The target is bacterial 2-C-methyl-D-erythritol 2,4-cyclodiphosphate synthase, an enzyme of isoprenoid precursor biosynthesis.

Target sequence: MVSVRIGQGFDVHAFDEGDHVMLGGVAIPHSHGLKAHSDGDVALHALSDALLGALALGDIGHHFPDTDPQWRGADSGQLLTAIYSSILDAGWRLGNADLTVICQAPKLAPHILAMRERIAALLQCEQGQVSVKATTTEKLGFTGRKEGIAVQAVVLLESQ

The site combines helical residues, including L55, Q78, L79, I83 and S86, with loop residues from A56 to D75. Every structure and effect described here is computed, and none rests on a binding measurement.

The ranked variants derive from a 94-residue minibinder with this sequence: HAAHERLYAKVVDGILRAFIQNTAEYADKLLAALREGAPAAERRYLAEALEEAYRGSRGFYDNNFDVEFTPDTLRRLRAITRRFFAVMAEYRRQ

The predicted pose of the binder on its target:
Amino acid sequence: MVSVRIGQGFDVHAFDEGDHVMLGGVAIPHSHGLKAHSDGDVALHALSDALLGALALGDIGHHFPDTDPQWRGADSGQLLTAIYSSILDAGWRLGNADLTVICQAPKLAPHILAMRERIAALLQCEQGQVSVKATTTEKLGFTGRKEGIAVQAVVLLESQ
Amino acid sequence: HAAHERLYAKVVDGILRAFIQNTAEYADKLLAALREGAPAAERRYLAEALEEAYRGSRGFYDNNFDVEFTPDTLRRLRAITRRFFAVMAEYRRQ
């Protein structure tokens, strides 16, 4: 019998100076970047948190004090693949991943396929196992005011 | 619960290795930039990124002091620590 576990991650990054945002491993042109020393990929961070959550391992922030966001200095894709490789070694594999990217701008529709392709490559799975959706908050709240980008990620893990 | 503790340690060990690798990559980039005579702004950016990456590796290790990291990961941490100080010393000489 295959056991299953779900996990969820949620992350937010404020806009800062720059000419592109990194989302789902894809560079997307924009009049701003995201505030970070690392690549600032809020989608891969949320996905990493979802993977950890599925096995009740906390989140990335659990392993660093809130006053020192040292995890932001790591390459988001590298961190994701390290987490997932460890999960695979522990006898679990990805069933599917479902991400919702919440921002007023930039428009994400032209980049959805590339994000799915990149995430599937990082998680050693097929594109059909990765869904990425974009939405706004109807100009409400911080996302509606274009202050940042929020991402929610949900994953299903299956025992091997 | 013993199975959960092994899973936790394994994943945390893997995360530290990821931070160490990120640090190594910035060390490589800065060293290359120094030897190729890259612009001062680029060298400064890479030095700052390397310091941040090293603090990340070290902080993660220190914050997870009760995890039994594998001997290989600890060896890598010691190596990157030596590498960090050597590359930063070369940066400061320029």
């Amino acid at each position: 019998m295959v056991s299953v576990r779900i996990g969820q991650g949620f992350d937010v990054h404020a806009f800062d100076e720059g000419d592109h945002v990194m989302l789902g491993g894809v560079a997307i042109p924009h009049s701003h970047g995201l505030k970070a020393h690392s690549d600032g990929d809020v989608a891969l961070h949320a996905l990493s948190d979802a993977l950890l959550g599925a096995l009740a391992l906390g989140d990335i922030g659990h392993h660093f004090p809130d006053t020192d966001p040292q995890w932001r200095g790591a390459d988001s894709g590298q961190l994701l693949t390290a987490i997932y490789s460890s999960i695979l070694d522990a006898g679990w594999r990805l069933g599917n991943a479902d991400l919702t990217v919440i921002c007023q701008a930039p428009k994400l529709a032209p980049h959805i396929l590339a994000m799915r392709e990149r995430i599937a490559a990082l998680l050693q799975c097929e594109q059909g196992q990765v869904s990425v959706k974009a939405t706004t908050t109807e100009k409400l709240g911080f996302t509606g005011r274009k202050e940042g980008i929020a991402v929610q990620a949900v994953v299903l893990l299956e025992s091997q | 619960h013993a199975a959960h503790e092994r899973l936790y340690a394994k994943v945390v060990d893997g995360i530290l290795r990821a931070f160490i690798q990120n640090t190594a990559e910035y060390a490589d980039k800065l060293l290359a930039a120094l030897r190729e005579g890259a612009p001062a702004a680029e060298r400064r950016y890479l030095a700052e990124a390397l310091e941040e990456a090293y603090r990340g590796s070290r902080g993660f290790y220190d914050n997870n002091f009760d995890v039994e990291f594998t001997p290989d990961t600890l060896r890598r941490l010691r190596a990157i620590t030596r590498r960090f100080f050597a590359v930063m010393a070369e940066y400061r000489r320029q």

In its first helix, binder L7, Y8 and V11 surround target L57, binder I15 meets target I83, and binder F19 lies among target F64, W71, A74 and L79. From the second helix, binder F60 and N63 reach target H63. Each round mutates the baseline, the best design so far, and is compared with it.

Round 1 introduces G59→L in helix 2, which is predicted to be strongly beneficial. The glycine only grazes target Q70, whereas leucine rests against both P69 and Q70. Added nonpolar contact and leucine's greater helix propensity may each contribute in this background. The variant becomes the baseline.

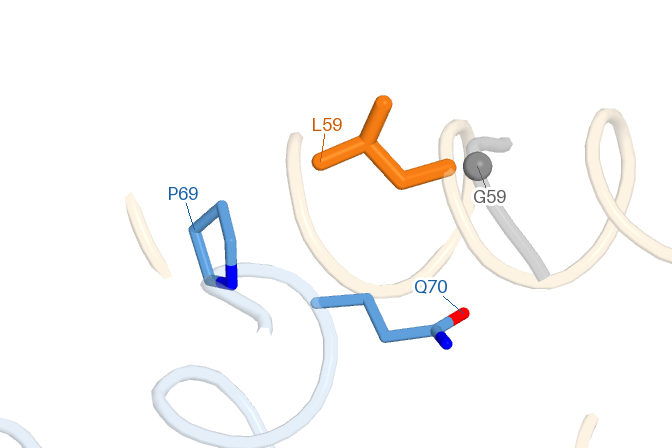
G59→L beside target P69 and Q70, with the old side chain in gray, the new one in orange and target residues in blue. Dashes in these pictures mark polar contacts in a single prediction; the discussion ignores those that don't recur across predictions.

In round 2, Y26→H + E52→Y scores far below the baseline. Binder Y26, in helix 1, has no persistent target contact beforehand, while E52, in helix 2, lies against target H37 and R72. The variant cannot be placed reliably on the target. Removing a carboxylate beside an arginine is a plausible cost, but the two mutations are not separated.

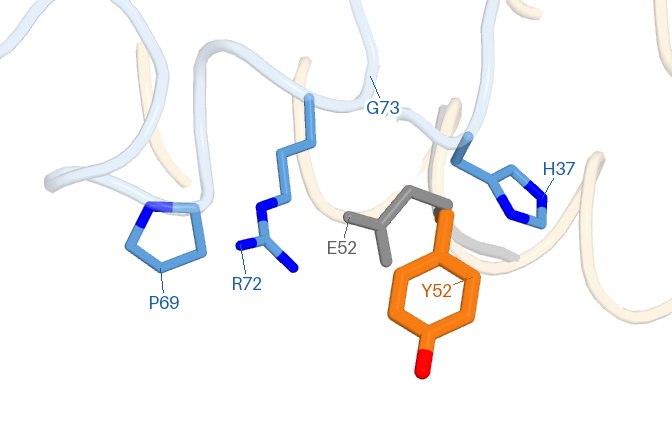
E52→Y overlaid on the baseline pose, with target H37, P69, R72 and G73.

Round 3, F19→R + N22→T + F60→Y, is predicted to be deleterious. Binder F19 covers target Q70, W71, G73 and A74; arginine instead forms a salt bridge with D68, touches F64 and hydrogen-bonds to Q70 and the H63 backbone. Binder T22 loses the asparagine's bonds to target G73 and Q78, and binder position 60 moves from target W71 to H63. The pose shifts, and the new polar contacts apparently fail to repay the lost ones.

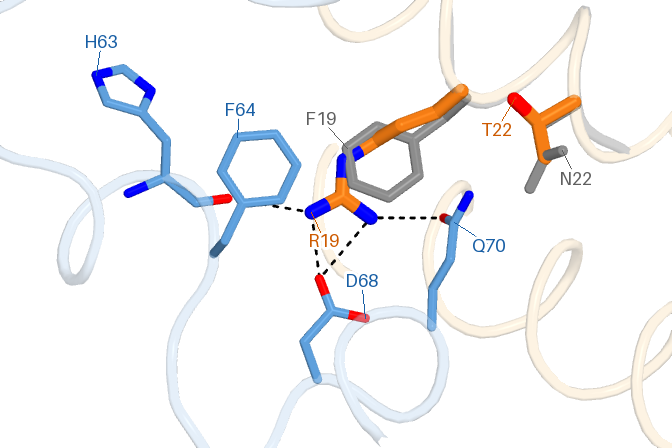
F19→R + N22→T with target H63, F64, D68 and Q70, the old binder overlaid on the new pose.

H4→Y + G56→T, in round 4, scores far below the baseline. Binder H4, early in helix 1, originally sits against target A56 and L57, and binder G56, in helix 2, brushes target Q70. No dependable binding geometry emerges for the variant. Both replacements add bulk, and either could be responsible.

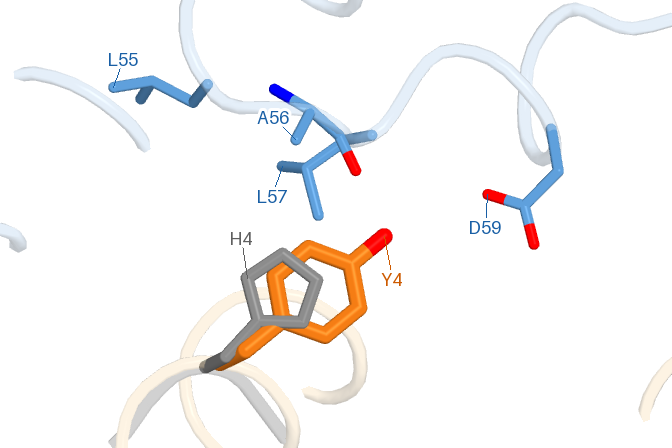
H4→Y overlaid on the baseline pose, with target L55, A56, L57 and D59.

Round 5 tests G14→A in helix 1, and the predicted effect is strongly deleterious. The glycine makes marginal contact with target A82, and with alanine the binder's placement becomes uncertain. The contacts do not explain so large an effect from a single methyl group in this background.

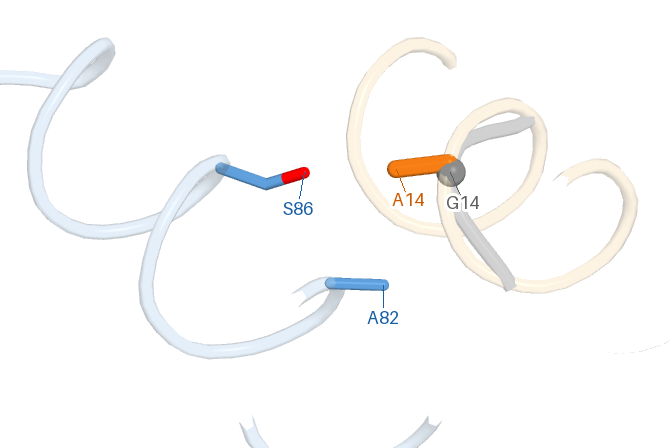
G14→A overlaid on the baseline pose, with target A82 and S86.

In round 6, A49→G in helix 2 scores above the baseline and is carried forward. The alanine has no lasting target contact, while glycine lightly touches target H37. That histidine also gains contact with binder Y45 and a backbone hydrogen bond from binder Y26, so losing the methyl may allow a closer approach. Elsewhere, binder F60 gains target I60, and binder L59 leaves target P69 and Q70.

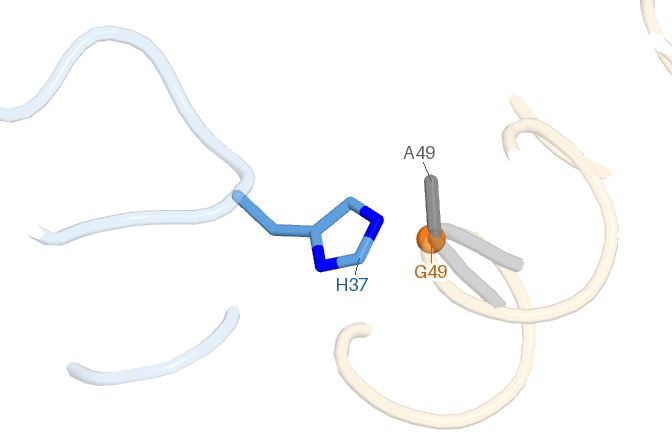
A49→G beside target H37.

Round 7 combines G14→A + L31→E + L59→G and is predicted to be beneficial. Binder A14 skims target S86 as well as A82, and position 31 in helix 1 stays off the interface. Returning binder position 59 to glycine trades contact with target F64 and P65 for a faint touch on F64. The contacts do not account for the gain, and the contrast with rounds 1 and 5 suggests that positions 14 and 59 may depend on their background. All three mutations enter the baseline.

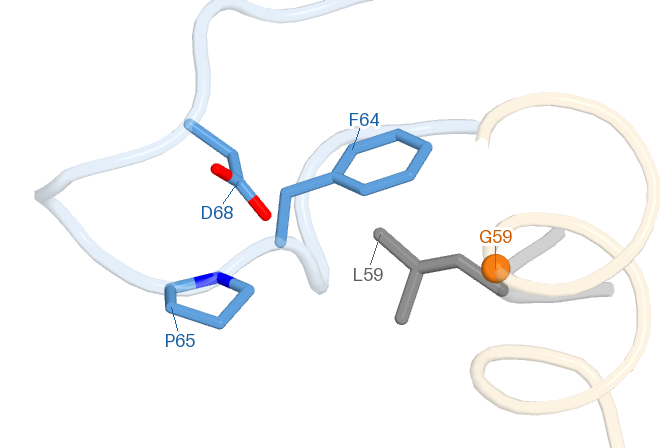
L59→G with target F64, P65 and D68.

With H1→S + Y26→K, round 8 scores above the baseline, and both mutations are kept. Neither the binder's N-terminal residue nor position 26 holds a steady target contact on either side of this comparison, and binder Q21 loses contact with target Q78. Any advantage may lie within the binder itself and cannot be assigned to one mutation.

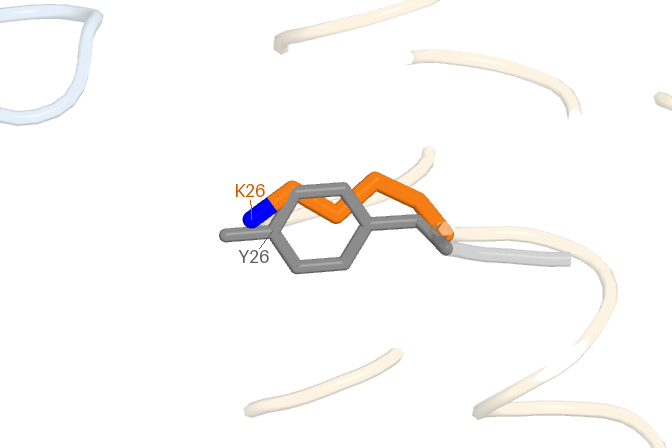
Y26→K, with no target residue close enough to be drawn.

Round 9 makes A18→H in helix 1, which is predicted to be strongly deleterious. Alanine fits against target Q78, and histidine extends to L79 as well. Meanwhile, binder F19 loses target G73, binder N22 loses target D75, and binder E25 no longer hydrogen-bonds to target Q78. The larger ring probably props this stretch of helix away from the surface.

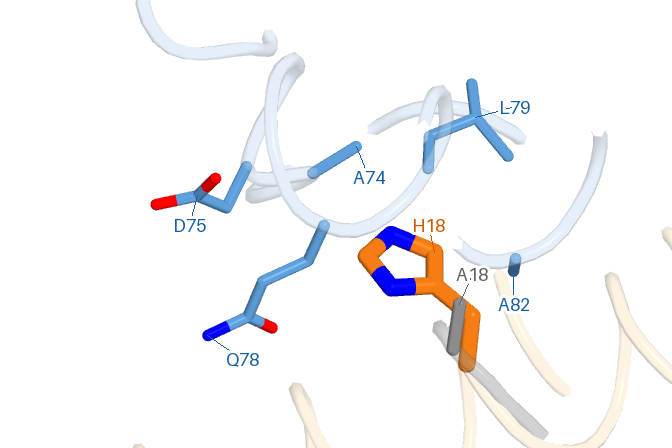
A18→H with target A74, D75, Q78, L79 and A82.

In round 10, Y8→W scores far below the baseline. The helix 1 tyrosine lies against target L57 and I60, whereas tryptophan turns to H63 and F64. Binder V11 also loses target L57 and I60, and binder H4 loses its packing against target A56. Despite new contacts elsewhere, the indole seems too large to preserve the fit around this aliphatic patch.

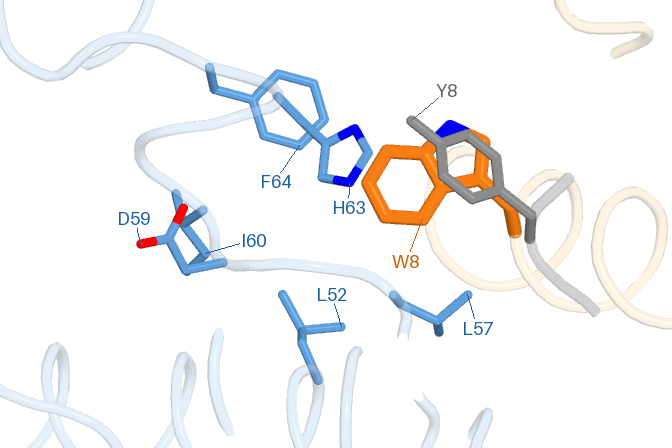
Y8→W with target L52, L57, D59, I60, H63 and F64.

For round 11, Y8→R + N22→T + N63→Y, the prediction is strongly deleterious. Binder R8 retains target L57 but not I60, which also loses binder V11 and V12. Binder T22 exchanges the hydrogen bond to target G73 for bonds to D75 and Q78, and binder Y63 adds target P65 to H63 and F64. Uncovering target I60 may outweigh these additions, although this round alone cannot apportion the loss.

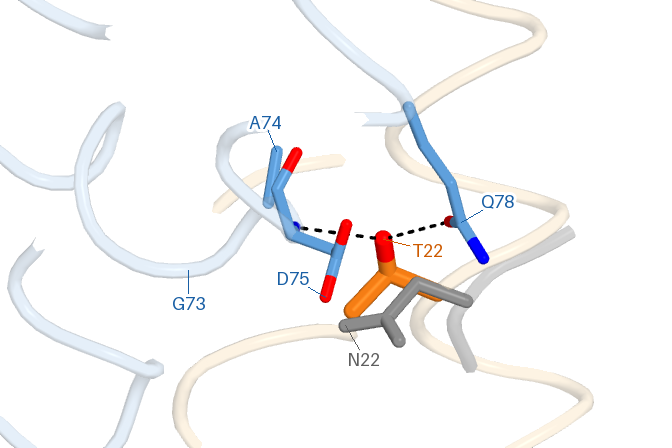
N22→T with target G73, A74, D75 and Q78.

Round 12 pairs N22→Y + R55→M and scores below the baseline. Binder Y22 lies along target G73, A74 and D75 but lacks the asparagine's hydrogen bond to the G73 backbone. In helix 2, binder M55 relieves the like-charge approach to target R72 while also giving up contact with it. Either the lost bond or the lost packing could matter.

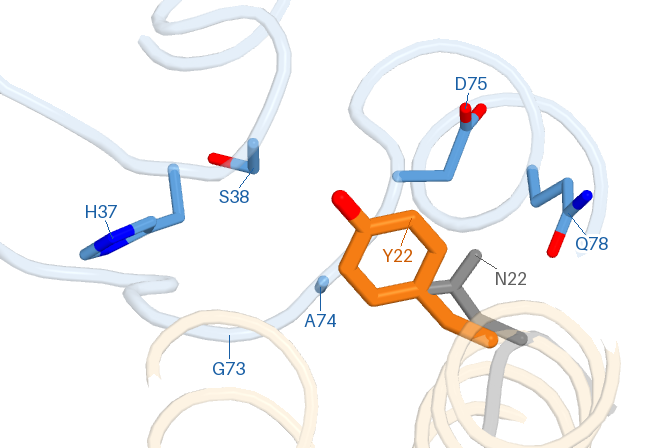
N22→Y with target H37, S38, G73, A74, D75 and Q78.

V11→I, in round 13, is predicted to be deleterious. The helix 1 valine nestles among target L57, I60 and S86; isoleucine keeps the latter two but swaps L57 for L52. Binder L7, I15 and F19 lose target L55, W71 and G73, respectively. The chemistry stays hydrophobic, so the extra carbon probably disturbs how the helix is seated.

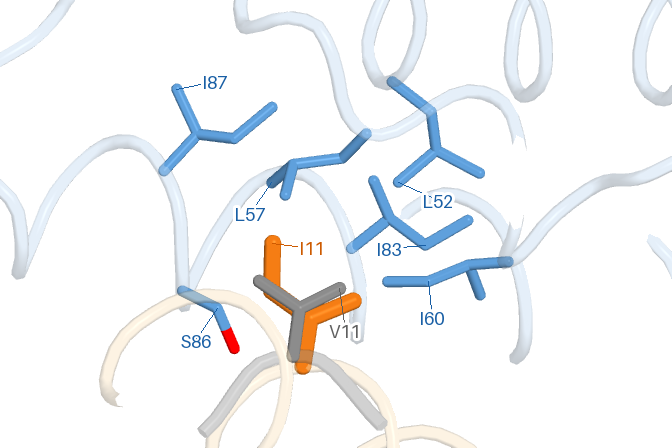
V11→I with target L52, L57, I60, I83, S86 and I87.

Round 14 examines Y8→R alone, which scores far below the baseline. Of the tyrosine's target partners, arginine again keeps L57 and loses I60, while binder H4, L7 and V11 each lose a nearby contact. This mutation could therefore suffice to explain round 11. A flexible, charged side chain appears to be a poor substitute for tyrosine over nonpolar residues.

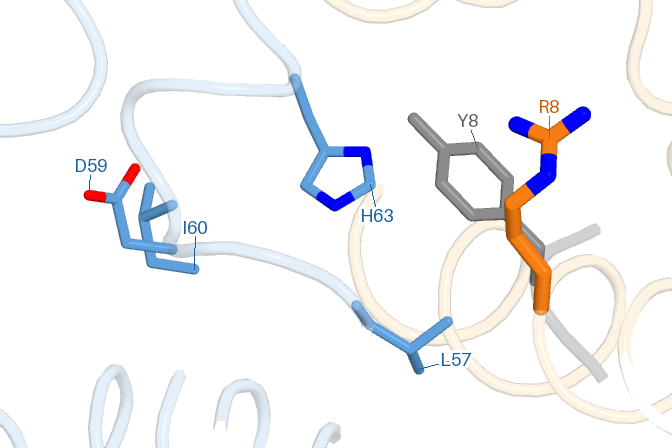
Y8→R with target L57, D59, I60 and H63.

In round 15, A53→Y in helix 2 is predicted to be strongly deleterious. Alanine only just reaches target G73, and the tyrosine variant has no trustworthy modelled position on the target. A likely reading is that the space beside this loop accommodates a methyl group but not an aromatic ring.

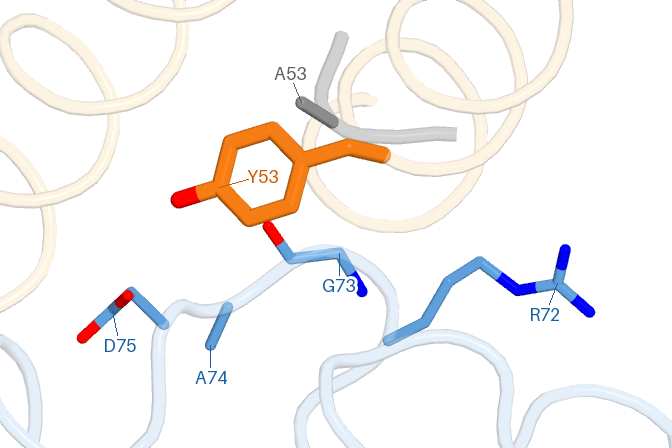
A53→Y overlaid on the baseline pose, with target R72, G73, A74 and D75.

The best design overall is that of round 8, which scores far above the start and has a confidently predicted interface. With position 59 back at glycine, its net change is H1→S + G14→A + Y26→K + L31→E + A49→G.

Its sequence: SAAHERLYAKVVDAILRAFIQNTAEKADKLEAALREGAPAAERRYLAEGLEEAYRGSRGFYDNNFDVEFTPDTLRRLRAITRRFFAVMAEYRRQ

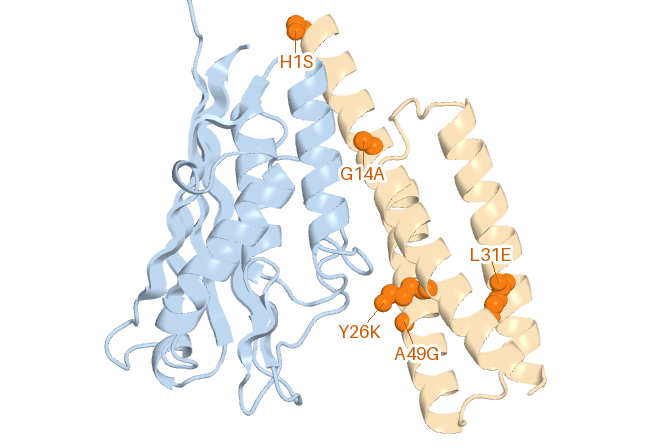
The whole final complex, with the target in pale blue, the binder in pale orange and side chains that differ from the start as orange spheres.

The predictions favor a binder whose first helix closely matches the target's nonpolar surface. Binder H4, L7, Y8, V11 and V12 cover the patch around target L57 and I60, with tyrosine preferred to tryptophan or arginine at position 8 and valine to isoleucine at 11. Hydrophobic I15 and aromatic F19 and F60 of the binder gather around target W71. Polar side chains complete the edge: binder N22 hydrogen-bonds to the target G73 backbone, binder E25 to target Q78, and binder E52 to target H37 while forming a salt bridge with R72. Support for these last two groups comes from modelled contacts and, for some, combined mutations.

Small residues are favored where the binder approaches the target closely, namely alanine at 18 and 53 and glycine at 49, while choices at 14 and 59 need judging in context. The predictions argue against added bulk at snug positions, charge over the aliphatic patch, and new contacts gained at the expense of covering target L57 and I60.